The target is a DUF4440 domain-containing protein from Pseudomonadota. Its binding site is made mostly of loops, several of them rich in proline, together with one face of a helix and a few strand residues. All structures and binding effects described here come from computation, and none has been measured in a laboratory.

The target sequence is: MEDSRVWAFEESLWTADADHYREAIDAECLMVVPTAPYVLGGAEAIDAVIHTPRWTKVEMSDRRVTRPQEGLIVVAYHVTASRADAGEYTAWCTSTYRRVEHEVWTVVQHQQTPPIALGE

The starting binder, an 85-residue minibinder that meets the target with two helices, is: GPPTAREKRILAQIRQLKNLMNWIFTDGKLIINGMAEKVRAEGFKDGAKVARVAKAYEQNYEQKRLYRRLLEQRQRRYERAKRRR

Predicted starting complex, target first:
């Protein structure tokens, strides 16, 4: 999967609906988010999308992609996301994709780390 | 007058905390409520899932209390910095 398709896929995790998630999320997926219950399995991530508003504007910067082996892609980036009912949400993120068959990739890992300066 | 560099840093921290708290108060609560509704629809028969929902509500409450204290602390620091202008 080329980098441009990887980043389009990553953006869809923020903006797309639950039907997309059912196809994109690996059965073994684990996600870490900054609110309880903190760790979500794949089915729980799909349910979270059902119950939460989707982000309407997403900007990803400081983007990095690594391919540690065939069929495995790791990304890291900074996100700025917004929607009508809130200010901007920012976080440092990672995702991991695996190929499950020819030209079919799923997300197996995602994490969001919002930066908060504690000492100032 | 315009805010100083120190005041700008404190304001950015306040904005960041408010945005994260909004996420916790809205999306975090909606996620946990969705989990609770699924457990209820299954008739409360999976005790581990029931306990997980209860723990998530406790964690959400504790996290909200912590972030409110942090926000208040930053707001007080900003007001002190403004008074010294």
């Amino acid at each position: 999967m080329e980098d441009s398709r990887v980043w389009a896929f990553e953006e869809s995790l923020w903006t797309a609906d639950a039907d997309h998630y059912r196809e994109a999320i690996d059965a073994e997926c684990l996600m870490v988010v900054p609110t309880a219950p903190y760790v979500l399995g794949g089915a729980e991530a799909i349910d979270a999308v059902i119950h939460t508003p989707r982000w309407t504007k997403v900007e990803m910067s400081d983007r990095r992609v690594t391919r540690p082996q065939e069929g495995l892609i790791v990304v890291a980036y900074h996100v700025t996301a917004s929607r009508a009912d809130a200010g901007e949400y920012t976080a440092w993120c990672t995702s991991t994709y695996r190929r499950v068959e020819h030209e079919v990739w799923t997300v197996v890992q995602h994490q969001q780390t919002p930066p908060i300066a504690l000492g100032e | 007058g315009p805010p100083t560099a120190r005041e700008k840093r404190i304001l950015a921290q306040i904005r960041q905390l408010k945005n994260l708290m909004n996420w916790i108060f809205t999306d975090g609560k909606l996620i946990i409520n969705g989990m609770a509704e699924k457990v209820r629809a299954e008739g409360f028969k999976d005790g581990a899932k029931v306990a997980r929902v209860a723990k998530a509500y406790e964690q959400n409450y504790e996290q909200k209390r912590l972030y409110r204290r942090l926000l208040e602390q930053r707001q007080r620091r900003y007001e002190r910095a403004k008074r010294r202008r």

Mutations always refer to the binder. Each variant is made from, and compared with, the parent sequence, meaning the best design so far.

For binding to the target, I24L+R74L is predicted to be neutral. On helix 1, L24 rests against target P34 and T35, which isoleucine only grazes. On helix 2, L74 gives up the arginine's hydrogen bond to the backbone of target A117. The gain and loss may offset each other, or both may be small. The parent sequence stays.

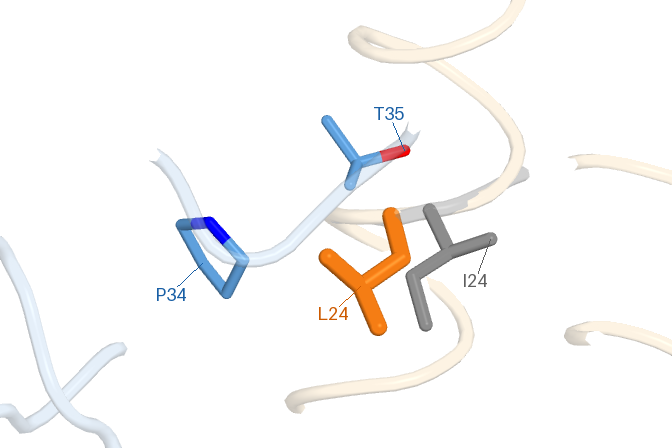
I24L beside target P34 and T35, with the old side chain gray, the new one orange and target residues blue. The close-ups each come from a single predicted structure, whose polar contacts are dashed; the discussion ignores those that don't recur across predictions.

Introduce I32N+R77N and what you get is a large decline in predicted binding. In the parent sequence, I32 on helix 1 sits against target A36, and R77 on helix 2 hydrogen-bonds to the backbone of target E120. The variant cannot be placed reliably on the target, so blaming the loss of a nonpolar side chain at 32 is only a guess. Neither mutation is kept.

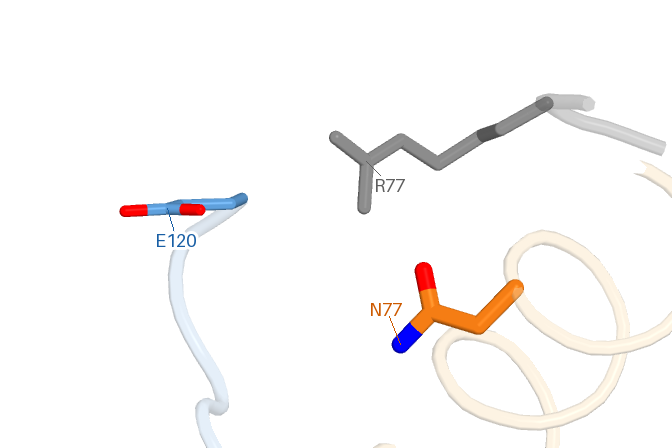
R77N near target E120, with the variant overlaid on the parent's pose.

In models of the complex, the W23Y+R77Q variant binds more favorably than the parent sequence. On helix 1, Y23 keeps tryptophan's contacts with target P34, T35 and Y89, though here not W55. Q77 still touches target E120 but loses the hydrogen bond, and binder R9 loses its salt bridge to that residue. Meanwhile binder L20 reaches target Y89, and binder Q63 bonds to the backbone of target A36. The smaller ring may let its neighbors settle better, although the two mutations are not separated here. This variant becomes the parent sequence.

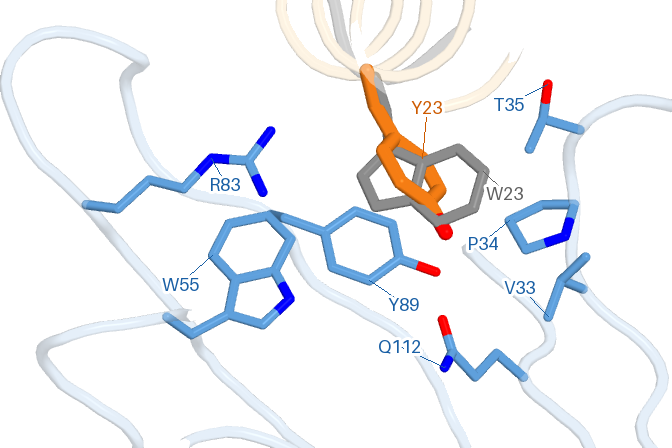
W23Y among target P34, T35, W55 and Y89.

The predicted change in binding for L30D+G34N, both on helix 1, is a decrease. L30 lies against target H51 and T52, whereas aspartate hardly reaches them. N34 adds a hydrogen bond to target H51, yet the pair is dropped. Lost nonpolar contact plausibly outweighs the new bond, since polar groups must give up water to form one.

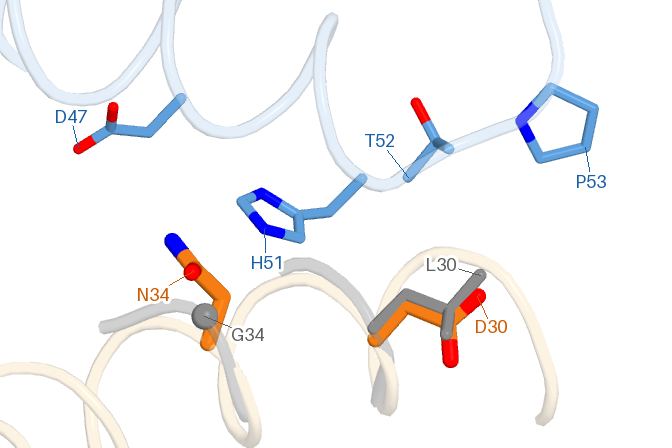
L30D and G34N beside target D47, H51, T52 and P53.

For binding, L17I+Q59E is computed to be neutral, and it is not retained. Position 17 on helix 1 only brushes target I116 with either isomer. On helix 2, glutamate leans on target Y38 as glutamine does, which suggests that this contact depends more on shape than on charge.

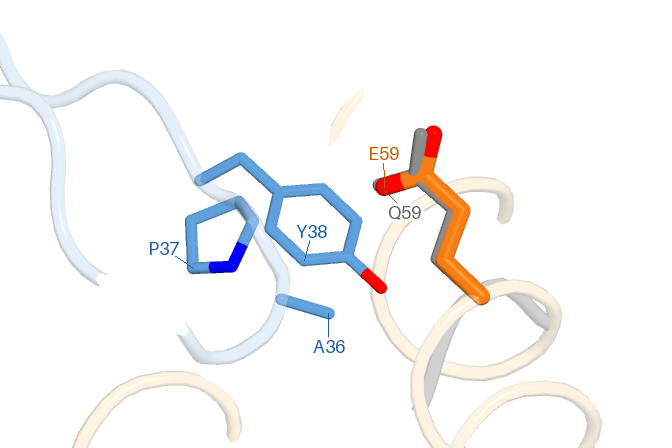
Q59E beside target A36, P37 and Y38.

Introduce I24Q+L30Q and modelled binding declines. Q24 replaces nonpolar contact with target T35 by a hydrogen bond, while Q30 loses leucine's close fit to target H51 and T52. Position 30 has now fared poorly with both a charged and an uncharged polar residue, hinting at a need for nonpolar surface, though each came with another mutation. The parent sequence stands.

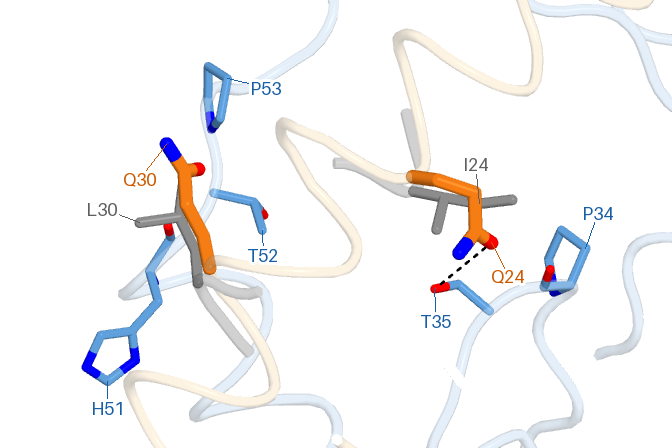
I24Q and L30Q with target P34, T35, H51 and T52.

In the modelled complex, the L20M+R52E variant binds about as favorably as the parent sequence, which remains in place. On helix 1, M20 keeps target P114 but exchanges Y89 and I116 for P34. On helix 2, E52 loses arginine's salt bridge to target E44 and its hydrogen bond to the backbone of target V39, and puts a negative charge near E44. The contacts do not explain why this reversal is tolerated.

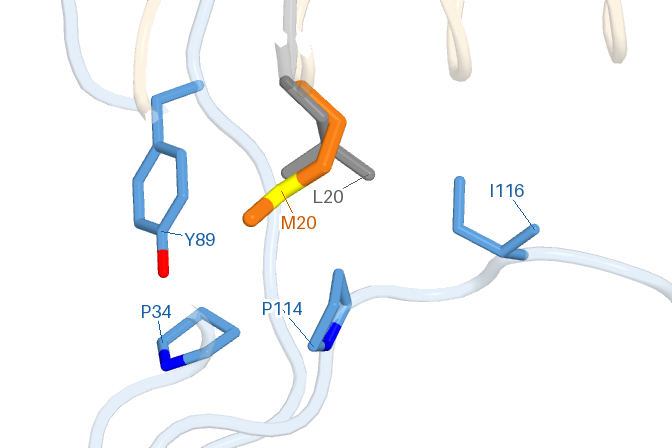
L20M among target P34, Y89, P114 and I116.

For Q77R+K82R, the computed change in binding is essentially none. The restored R77 touches target E120 and bonds to the backbone of target G119, while position 82, near the end of helix 2, has no lasting contact either way. Because returning to arginine matters so little, the earlier gain probably owes more to Y23. The parent sequence keeps Q77 and K82.

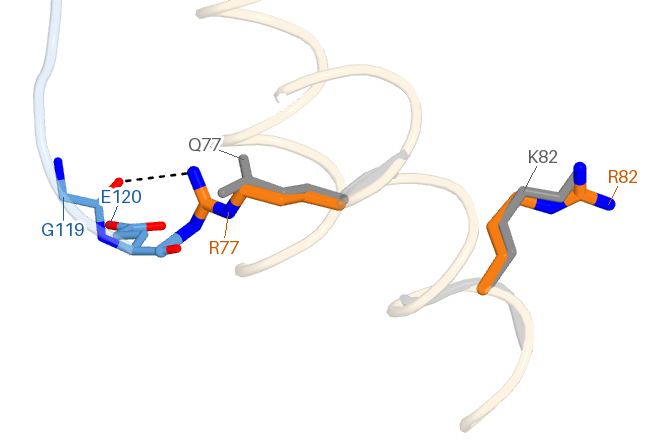
Q77R and K82R, shown with target G119 and E120.

For binding to the target, N19S+N60Y is expected to be neutral. Serine on helix 1 loses the hydrogen bond that N19 makes to the backbone of target E88, apparently at little cost. On helix 2, position 60 only skims target A36 even with a large ring. Neither mutation is carried forward.

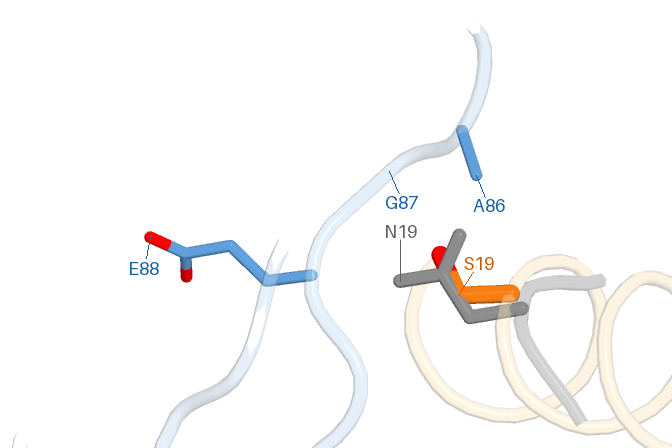
N19S beside target A86, G87 and E88.

Introduce D27W+G28M on helix 1 and the result is weaker predicted binding. D27 touches target T52 and forms a salt bridge with target R83; tryptophan lies against target P53 and R83 but cannot pair charges. M28 reaches target V33 and P34, while binder Y23 loses its contact with P34. The missing salt bridge, crowding where glycine left room, or both could be responsible. The variant is set aside.

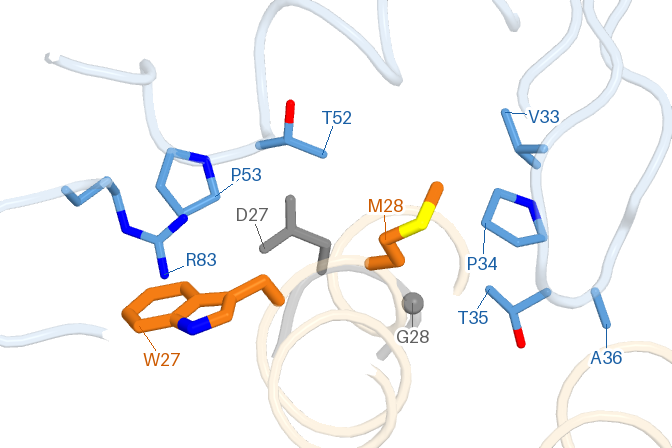
D27W and G28M with target V33, P34, T52, P53 and R83.

In the computed complex, the I24V+N60H variant binds more favorably than the parent sequence. V24 fits against both target P34 and T35, where isoleucine engages only T35, and H60 stays at the fringe of target A36. Binder R52 regains contact with target P37, although binder Q63 loses hydrogen bonds to target A36 and Y38. A compact nonpolar residue may let helix 1 sit closer to the loop, but H60 could also contribute. Both mutations enter the parent sequence.

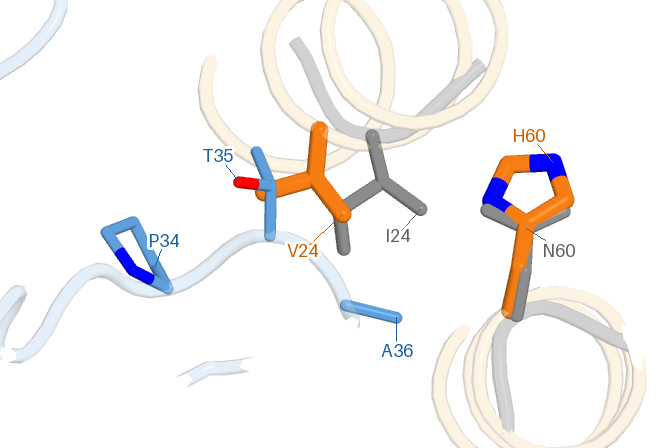
I24V and N60H beside target P34, T35 and A36.

The expected change in binding for Q13S+A56M is a decrease, so the parent sequence is unchanged. On helix 1, the short serine loses most of glutamine's contact with target A117. On helix 2, M56 touches target P37 as alanine does, but binder M35 and R52 both lose that proline. The longer side chain may displace its neighbors, or the cost may lie at position 13.

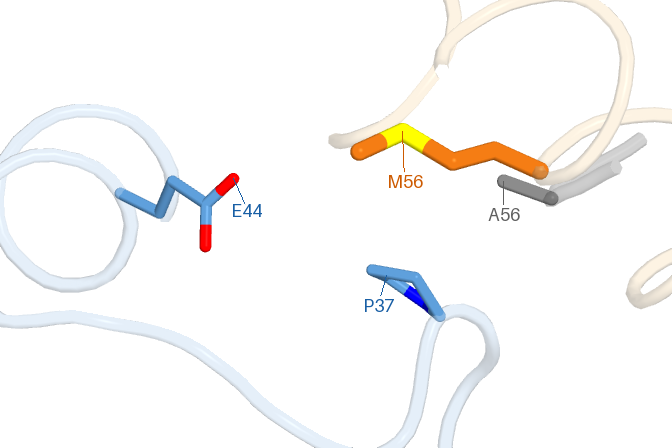
A56M near target P37 and E44.

For predicted binding, N19L+V24E is strongly detrimental, and it is discarded. L19 loses the backbone hydrogen bond to target E88. E24 gives up target P34 while hydrogen-bonding to target Y38 and the backbone of A36. Since serine at 19 loses the same bond without evident harm, the likelier cause is a charge placed against a largely nonpolar loop, where new hydrogen bonds may not repay the loss of water.

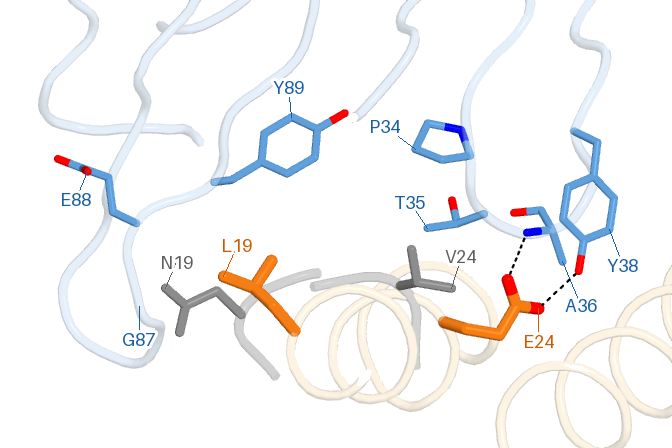
V24E and N19L with target P34, T35, A36, Y38, G87 and E88.

Introduce R52K+A56L and you get no real shift in computed binding. K52 preserves the salt bridge to target E44 but loses target P37 and V39. L56 touches target P37 and Y38, and binder M35 again loses P37. Bulk at 56 therefore seems tolerable in some settings, and size alone cannot explain the methionine result. The parent sequence is retained.

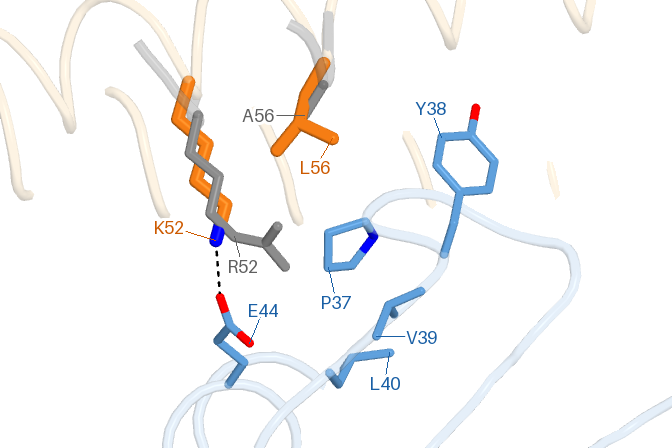
R52K and A56L with target P37, Y38, V39 and E44.

As modelled, the R52D+L70D variant binds far less favorably than the parent sequence and is rejected. It removes the arginine that engages target P37, V39 and E44, along with a helix 2 leucine that lightly touches target I116. No dependable bound arrangement emerges. Glutamate was tolerated at 52, so charge there is an incomplete explanation. Aspartate is a poor helix former, and two of them may destabilize helix 2.

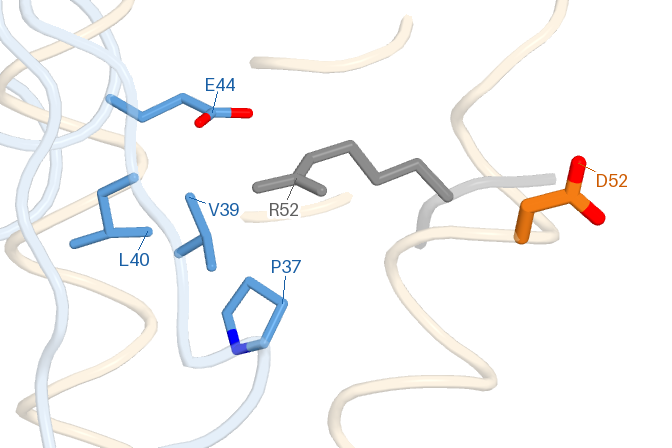
R52D near target P37, V39, L40 and E44, with the variant overlaid on the parent's pose.

For R9N+M35V, both on helix 1, the modelled change in binding is a decrease. N9 loses the salt bridge that R9 makes with target E120 in the current parent sequence, and V35 no longer reaches target P37. Binder L20, Y23 and V24 also shed contacts. Both replacements are shorter, so reach may matter at either position. Neither is kept.

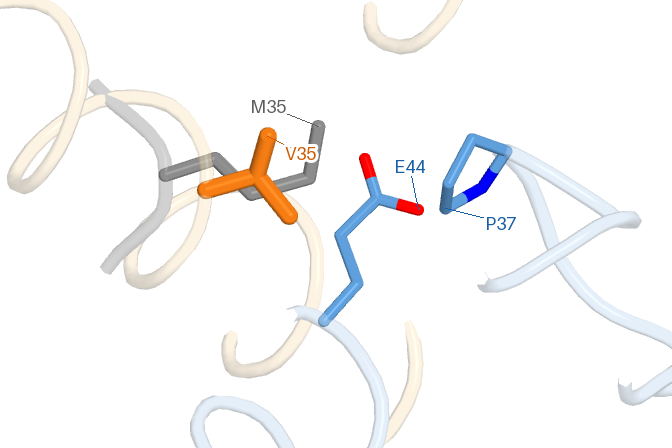
M35V near target P37 and E44.

For binding to the target, N19S+R74H is predicted to be neutral. S19 again loses the hydrogen bond to target E88, while H74 bonds to the backbone of target A117, which arginine now only grazes. Backbone hydrogen bonds also appear between binder V24 and G28 and target T35. The additions bring no evident net benefit, and the parent sequence stays.

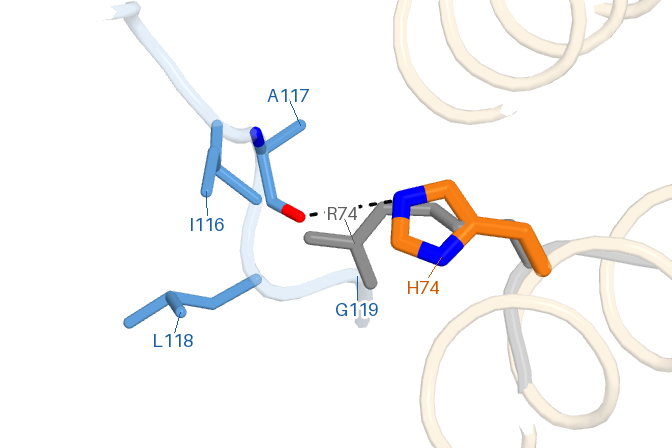
R74H beside target I116, A117, L118 and G119.

The best design overall carries W23Y+I24V+N60H+R77Q. It is predicted to bind better than the starting binder, and its interface is modelled with confidence.

Its sequence is: GPPTAREKRILAQIRQLKNLMNYVFTDGKLIINGMAEKVRAEGFKDGAKVARVAKAYEQHYEQKRLYRRLLEQRQRQYERAKRRR

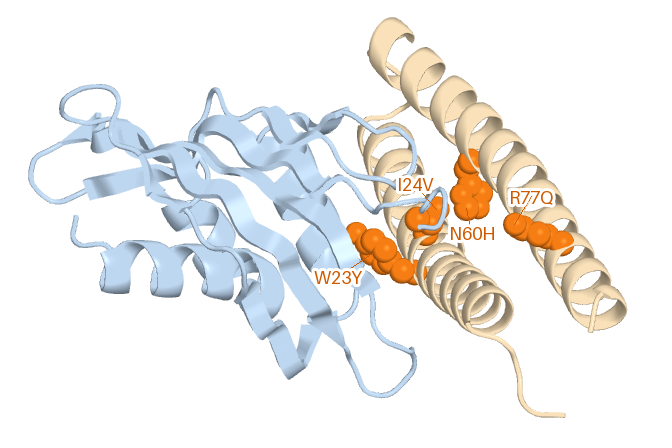
The whole final complex, with the target pale blue, the binder pale orange and side chains that differ from the start as orange spheres.

The predictions favor a binder that surrounds the target's P34 to Y38 loop with well-fitted, mostly nonpolar side chains. On helix 1, that means tyrosine at 23, against target P34, T35, W55 and Y89, and a compact nonpolar residue such as valine at 24. Binder I32 and M35 cover target A36 and P37, binder L30 and I31 cover target T52, and binder L20 meets target Y89, P114 and I116. On helix 2, A56, Q59 and Q63 also line the loop.

Around this core, the favored design pairs binder D27 with target R83, binder R9 with target E120, and binder K38 with target D47, the last untested by mutation. Binder R52 pairs with target E44, but lysine and glutamate both appear there in tolerated variants. Positions 17, 59, 74 and 82 also accept the changes tried.

Because the mutations come in pairs, the cautions are inferences. The predictions disfavor polar or charged residues at 24, 30 and 32, bulky residues at 27 and 28 together, shortened side chains at 9, 13 and 35, and paired aspartates at 52 and 70. Above all, they favor keeping a close nonpolar fit over trading it for an extra hydrogen bond.